# Shaping a minibinder against a bacterial RsiG-like protein

The starting design is a helical minibinder of 94 residues, with no well-defined position on its target, a bacterial RsiG-like domain-containing protein.

Target sequence: MEKDQGKLNWDDVLVDLEKRSNEELREILDELRLEEEKLSCQRRILHGKIDIIKAELIERLKKKGTGDITKKDIDRLTEILAKGF

Starting binder: HPPSALVRYLRELLNRARNPRERERVMDLIGLRLALAILQVASEQASSPGEYRRAVARYVRRVLPELEEFRELDRDRVPAGAWRRAVRRIRALV

Structure prediction before any mutation:
């Protein structure tokens, strides 16, 4: 979590909650929702980077012409791991 | 007891190698692909960096014994050096 002077401090967001007006609570909620979306986007960006690296490694294997593990094998391994083994 | 779905698939992958030199390269690729699959499945299950780190650690802990069993079932064909590199790569995820 990134901290900045003059912005809402996530560690303090719930301090004195009962003293805040309904409008303040709505503003806090909106900011938390935006931060949640930012984190969700960061997660998806990382997933995309993983896919890019997988594709590059697969392409390098094709150029070497060996009896090779393909892109489908990464997806298959992921499926096996997700289902339990 | 029959081997797990993971061990069976790793054996299938290793069997694609046509000669001993190719077997070493394929084993290195198995290690890399397995590491990437751990990262991918952890990414699909986690909604925060903390959850992601815990999921990676969980999958590493579950996969390492399977990699041991895979080697034991095919000791003569699993290249020891490449297998050790695969283990190190997977341990390094945590």

All structures and binding effects described here are computed, not measured. Each mutant is compared with the parent sequence, the best design up to that point. Residues belong to the binder unless assigned to the target.

## The middle of helix 2

If Leu29→Gln and Leu36→Ile are made, binding is likely to be better. The binder now takes a defined position. Gln29 hydrogen-bonds to target Glu59, Asp68 and the Ile69 backbone, as a leucine side chain cannot, while Ile36 packs against target Ile52 and Ile74. Either mutation could be responsible, and this mutant becomes the parent sequence.

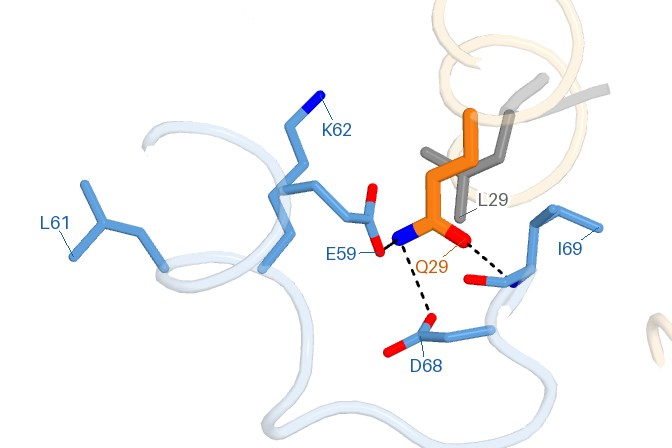
Leu29→Gln near target Glu59, Asp68 and Ile69, with the old side chain gray, the new one orange and target residues blue. Here and below, any dashes link polar atoms that lie close in one sampled model; a bond that most other predictions lack is treated as absent in the text.

Gln29→Glu with Arg33→Leu renders the binder neither more nor less potent in the prediction. The binder shifts, and Glu29 trades the glutamine's hydrogen bonds for one to target Thr66. Leu33 gives up a salt bridge to target Glu56 but lies against target Ile69, Ile74 and Leu77. Gains and losses may cancel, and the parent sequence stands.

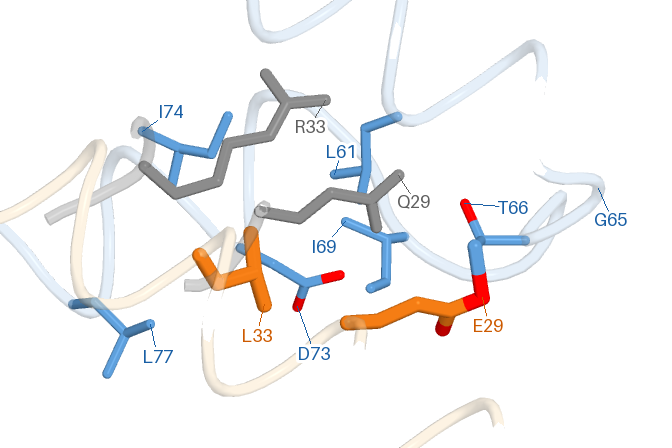
Arg33→Leu and Gln29→Glu beside target Leu61, Thr66, Ile69, Ile74 and Leu77.

## Around the target's C-terminal end

The Val63→Phe mutant, set against the parent sequence, is a weaker predicted binder. Val63, in helix 3, only grazes target Leu81 and Phe85, and with phenylalanine the binder has no reliable placement. The ring may crowd this spot or disturb the binder's own packing. Valine stays.

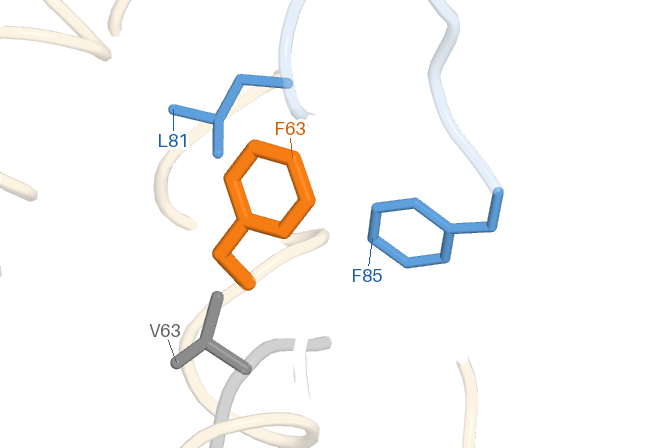
Val63→Phe beside target Leu81 and Phe85.

If we introduce Glu22→Arg and Tyr59→Trp, we expect looser binding. In the parent sequence, Glu22 hydrogen-bonds to target Thr66 and Tyr59 rests on target Leu81. The mutant cannot be placed with confidence, whether because of the reversed charge or the larger ring, and is dropped.

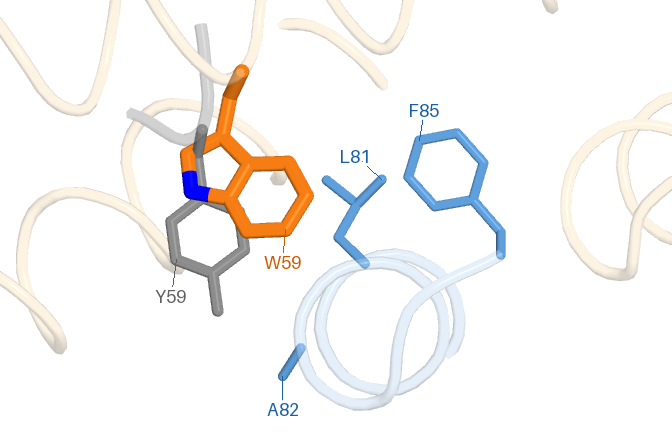
Tyr59→Trp near target Leu81, Ala82 and Phe85.

In this binder, Leu13→Trp, Ile38→Glu, Leu39→Val and Arg62→Leu together sharply reduce predicted binding. The original residues lie, respectively, against target Ile69 and Asp73, just within reach of target Leu81, on target Ile52 and on target Phe85. No clear binding arrangement survives. A charge replacing nonpolar Ile38 is one possible cause among several, and none of the mutations is kept.

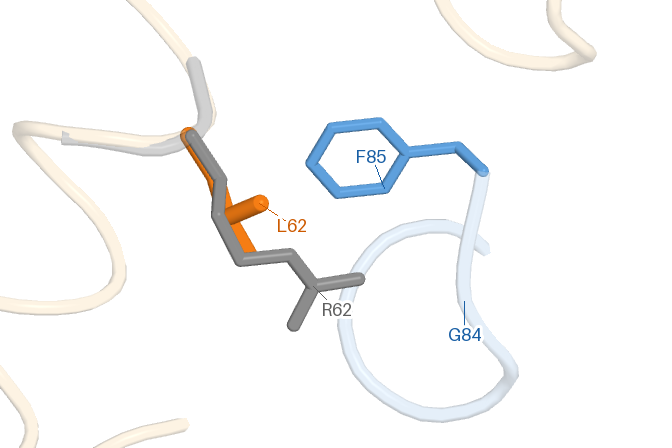
Arg62→Leu near target Gly84 and Phe85, with the mutant laid onto the earlier design's pose.

If Leu6→Met is made, binding is likely to be poorer. Leu6, in helix 1, packs against target Phe85, and the mutant's position is uncertain. Methionine is also nonpolar, so leucine's branched, less flexible shape may be what matters. Leucine is retained.

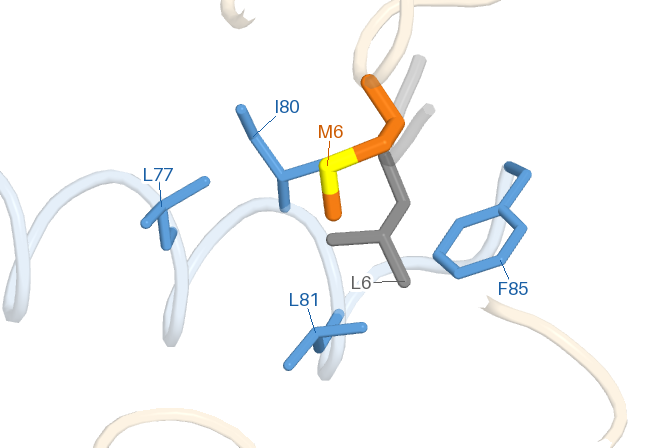
Leu6→Met among target Leu77, Ile80, Leu81 and Phe85.

## Facing target Ile69 and Ile74

Combining Arg33→Glu, Tyr59→Thr and Glu66→Asp renders the binder less potent in the model. Glu33 would put a negative charge where arginine pairs with target Glu56. The other mutations shorten side chains that reach target Leu81 and Phe85. Any of these could explain why the mutant finds no settled position, and it is set aside.

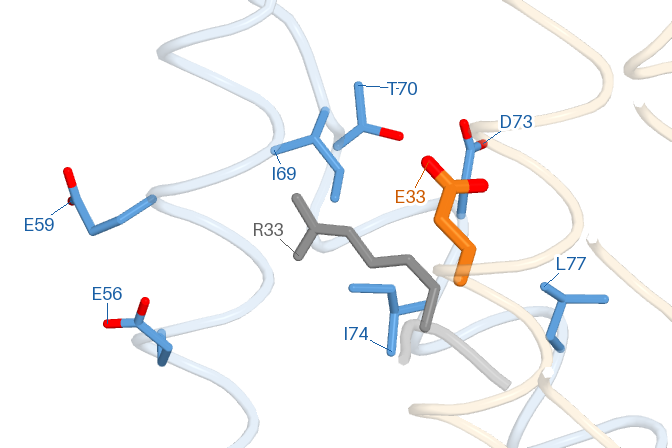
Arg33→Glu near target Glu56, Ile69 and Ile74.

The Arg33→Ala mutant is a stronger predicted binder than the parent sequence. Arginine's salt bridge to target Glu56 and hydrogen bond to the target Ile69 backbone disappear, and alanine only brushes target Ile69, Ile74 and Leu77. These losses do not explain the gain, but the binder shifts, so a small side chain may let helix 2 sit more comfortably. A modelled salt bridge is evidently not always worth keeping. This mutant is the new parent sequence.

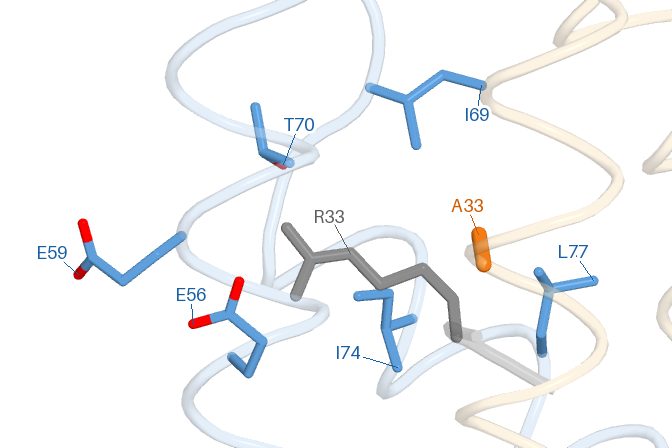
Arg33→Ala near target Glu56, Ile69, Ile74 and Leu77.

## Helices 1 and 2 along the target's last helix

If we introduce Tyr9→Asp and Glu66→Lys, we expect steady binding. Asp9 exchanges tyrosine's hydrogen bond to target Asp73 for a salt bridge to target Arg76, and still packs against target Arg76, Leu77 and Ile80. Lys66 touches target Phe85 as glutamate does, suggesting that this contact depends little on charge. The parent sequence is unchanged.

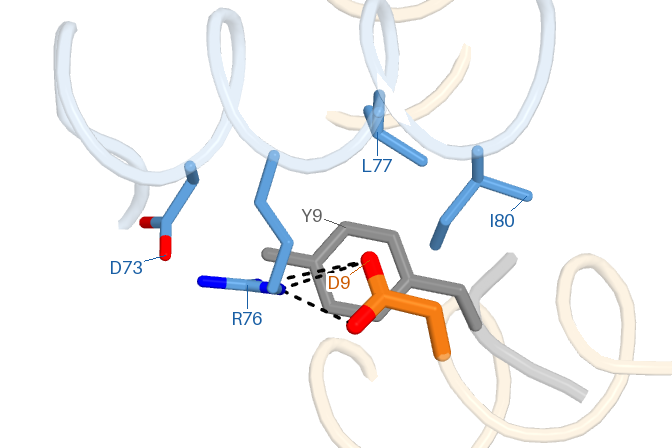
Tyr9→Asp beside target Asp73, Arg76, Leu77 and Ile80.

Tyr9→Asp paired with Gln40→Asn does not appreciably alter predicted binding. Asp9 makes the same exchange, while the shorter Asn40 keeps the hydrogen bond to target Thr78 and adds one to target Lys54. The added polar contacts bring no net benefit here, so neither mutation is adopted.

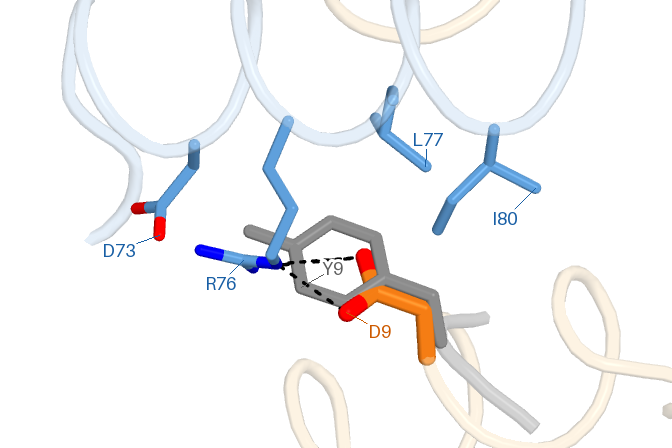
Tyr9→Asp with target Asp73, Arg76, Leu77 and Ile80 around it.

If Leu6→His, Gln40→Gly, Ser43→Asp and Glu66→Val are made, binding is likely to be much poorer. Histidine brings polarity to leucine's place against target Ile80 and Phe85. Glycine removes the hydrogen bond to target Thr78 and may loosen helix 2. Ser43, which bonds to target His47, and Glu66, on target Phe85, change too, so blame cannot be assigned. The mutant lacks a dependable placement and is discarded.

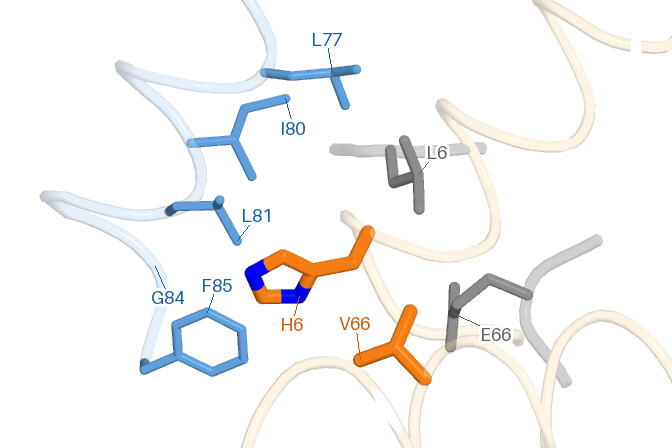
Leu6→His and Glu66→Val near target Ile80, Leu81 and Phe85.

The set Tyr9→Asp, Val26→Arg, Leu32→Ile and Tyr52→Phe renders the binder more potent in the prediction. Asp9 again pairs with target Arg76, and Arg26 forms a salt bridge with target Asp68, which valine merely touches. As the binder shifts, Ile32 leaves target Leu57, keeps target Leu61 and reaches the target's Lys64 to Thr66. Phe52 lies on target Lys54, whereas tyrosine meets target Ile50. Since both earlier Asp9 mutants are neutral, the gain probably involves the other mutations. All four enter the parent sequence.

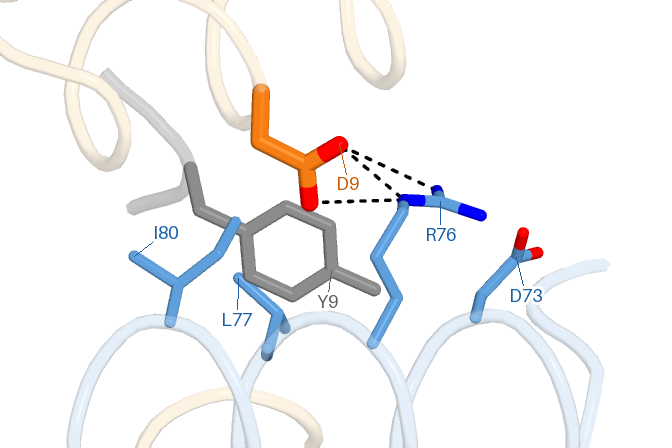
Tyr9→Asp facing target Asp73, Arg76, Leu77 and Ile80.

The mutant with Ser4→Val, Leu10→Tyr and Arg16→Tyr is a far weaker predicted binder than the parent sequence. Ser4 contacts target Phe85, Leu10 lightly touches target Leu77, and Arg16 forms a salt bridge to target Asp73 despite the like charge of nearby target Arg76. Losing that bridge or adding bulk at position 10 could explain why no firm position emerges. The mutations are not kept.

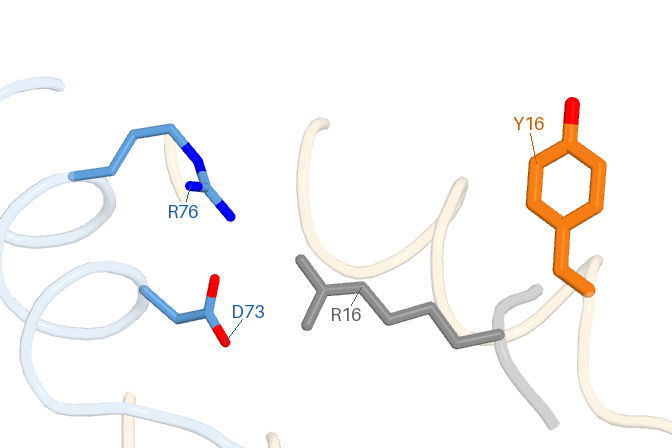
Arg16→Tyr near target Asp73 and Arg76, with the mutant laid onto the earlier design's pose.

If we introduce Ala37→Leu, we expect much looser binding. Ala37 sits directly against target Leu77 and Thr78, and with leucine the binder cannot be reliably placed. The helices probably approach too closely here for a bulky side chain, even a nonpolar one. Alanine remains.

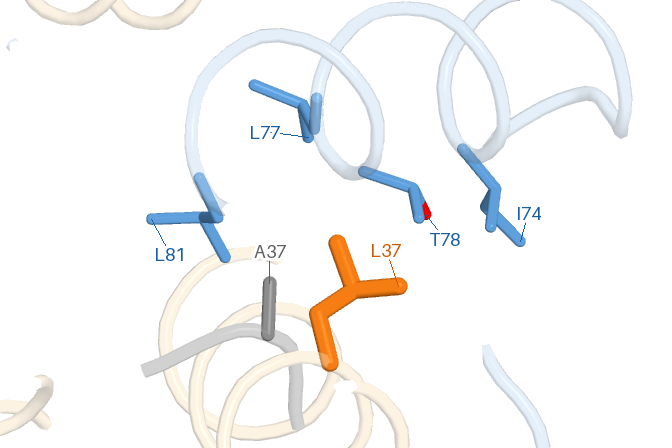
Ala37→Leu against target Ile74, Leu77, Thr78 and Leu81.

## The far end of helix 2 and the start of helix 3

In this binder, Asp9→Tyr, Ser43→Ala, Glu44→Gln and Phe52→Tyr reduce predicted binding. Tyr9 regains its hydrogen bond to target Asp73 at the cost of the bridge to target Arg76. Ala43 loses serine's hydrogen bond to target Lys54 and, like Tyr52, lies on target Ile50 instead. Position 44 stays marginal, near target Thr78. Weaker engagement of target Lys54 may contribute, though no mutation is isolated. The parent sequence holds.

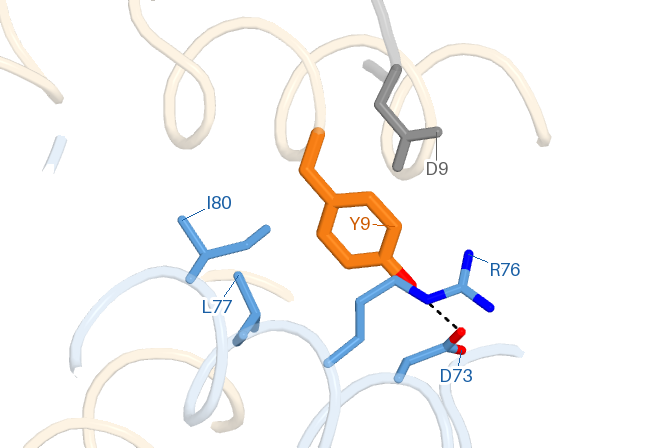
Asp9→Tyr beside target Asp73, Arg76, Leu77 and Ile80.

If Met27→Val, Gln40→Asn and Pro49→Glu are made, binding is likely to be better. Asn40 hydrogen-bonds to target Lys54 as well as target Thr78, glutamine's partner. Neither residue at position 27 has a stable target contact, and Glu49 only skims target Leu46, whereas proline packs on target Ile50. Elsewhere, Arg25 gains a salt bridge to target Asp68 and a hydrogen bond to the target Lys64 backbone. Asn40 brings no gain in its earlier pairing, so it cannot simply take the credit. All three mutations are carried forward.

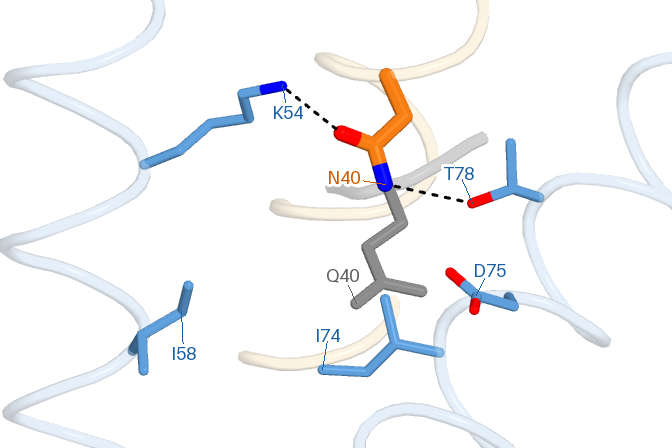
Gln40→Asn near target Lys54, Ile58, Ile74 and Thr78.

## The interface as a whole

This last mutant is the best overall, with a confidently modelled interface and far better predicted binding than the start.

Final binder: HPPSALVRDLRELLNRARNPRERERRVDQIGIALAIAILNVASEQASSEGEFRRAVARYVRRVLPELEEFRELDRDRVPAGAWRRAVRRIRALV

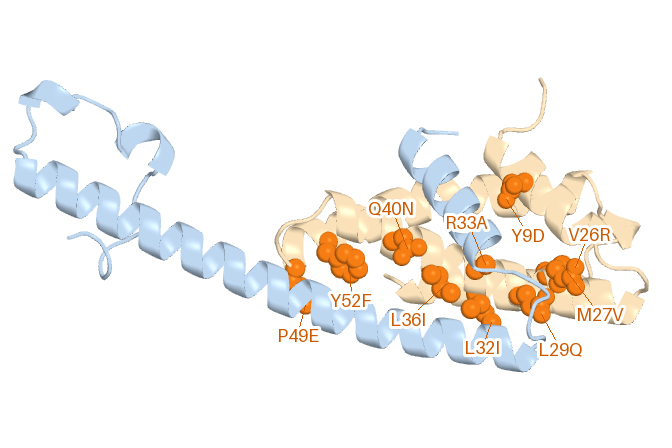
The final complex, with the target pale blue, the binder pale orange and side chains that differ from the start as orange spheres.

The predictions favor a binder whose helix 2 carries the center of the interface. There, nonpolar Ile32 and Ile36 cover target Leu57, Ile58, Leu61 and Ile74, while small alanines at 33 and 37 face target Ile69, Leu77 and Thr78. These alanines are supported by single mutations, as are Leu6 and Val63 near target Phe85. Tyr59 adds packing on target Leu81.

Around this center, the favored design matches polar partners, though their individual worth is less certain. Arg25, Arg26 and Gln29 engage target Asp68, Arg16 meets target Asp73, Asp9 meets target Arg76, and Asn40 links target Lys54 and Thr78. The predictions argue against bulk at positions 37 and 63, against exchanging Leu6 even for methionine, and against keeping arginine at 33 merely for its salt bridge.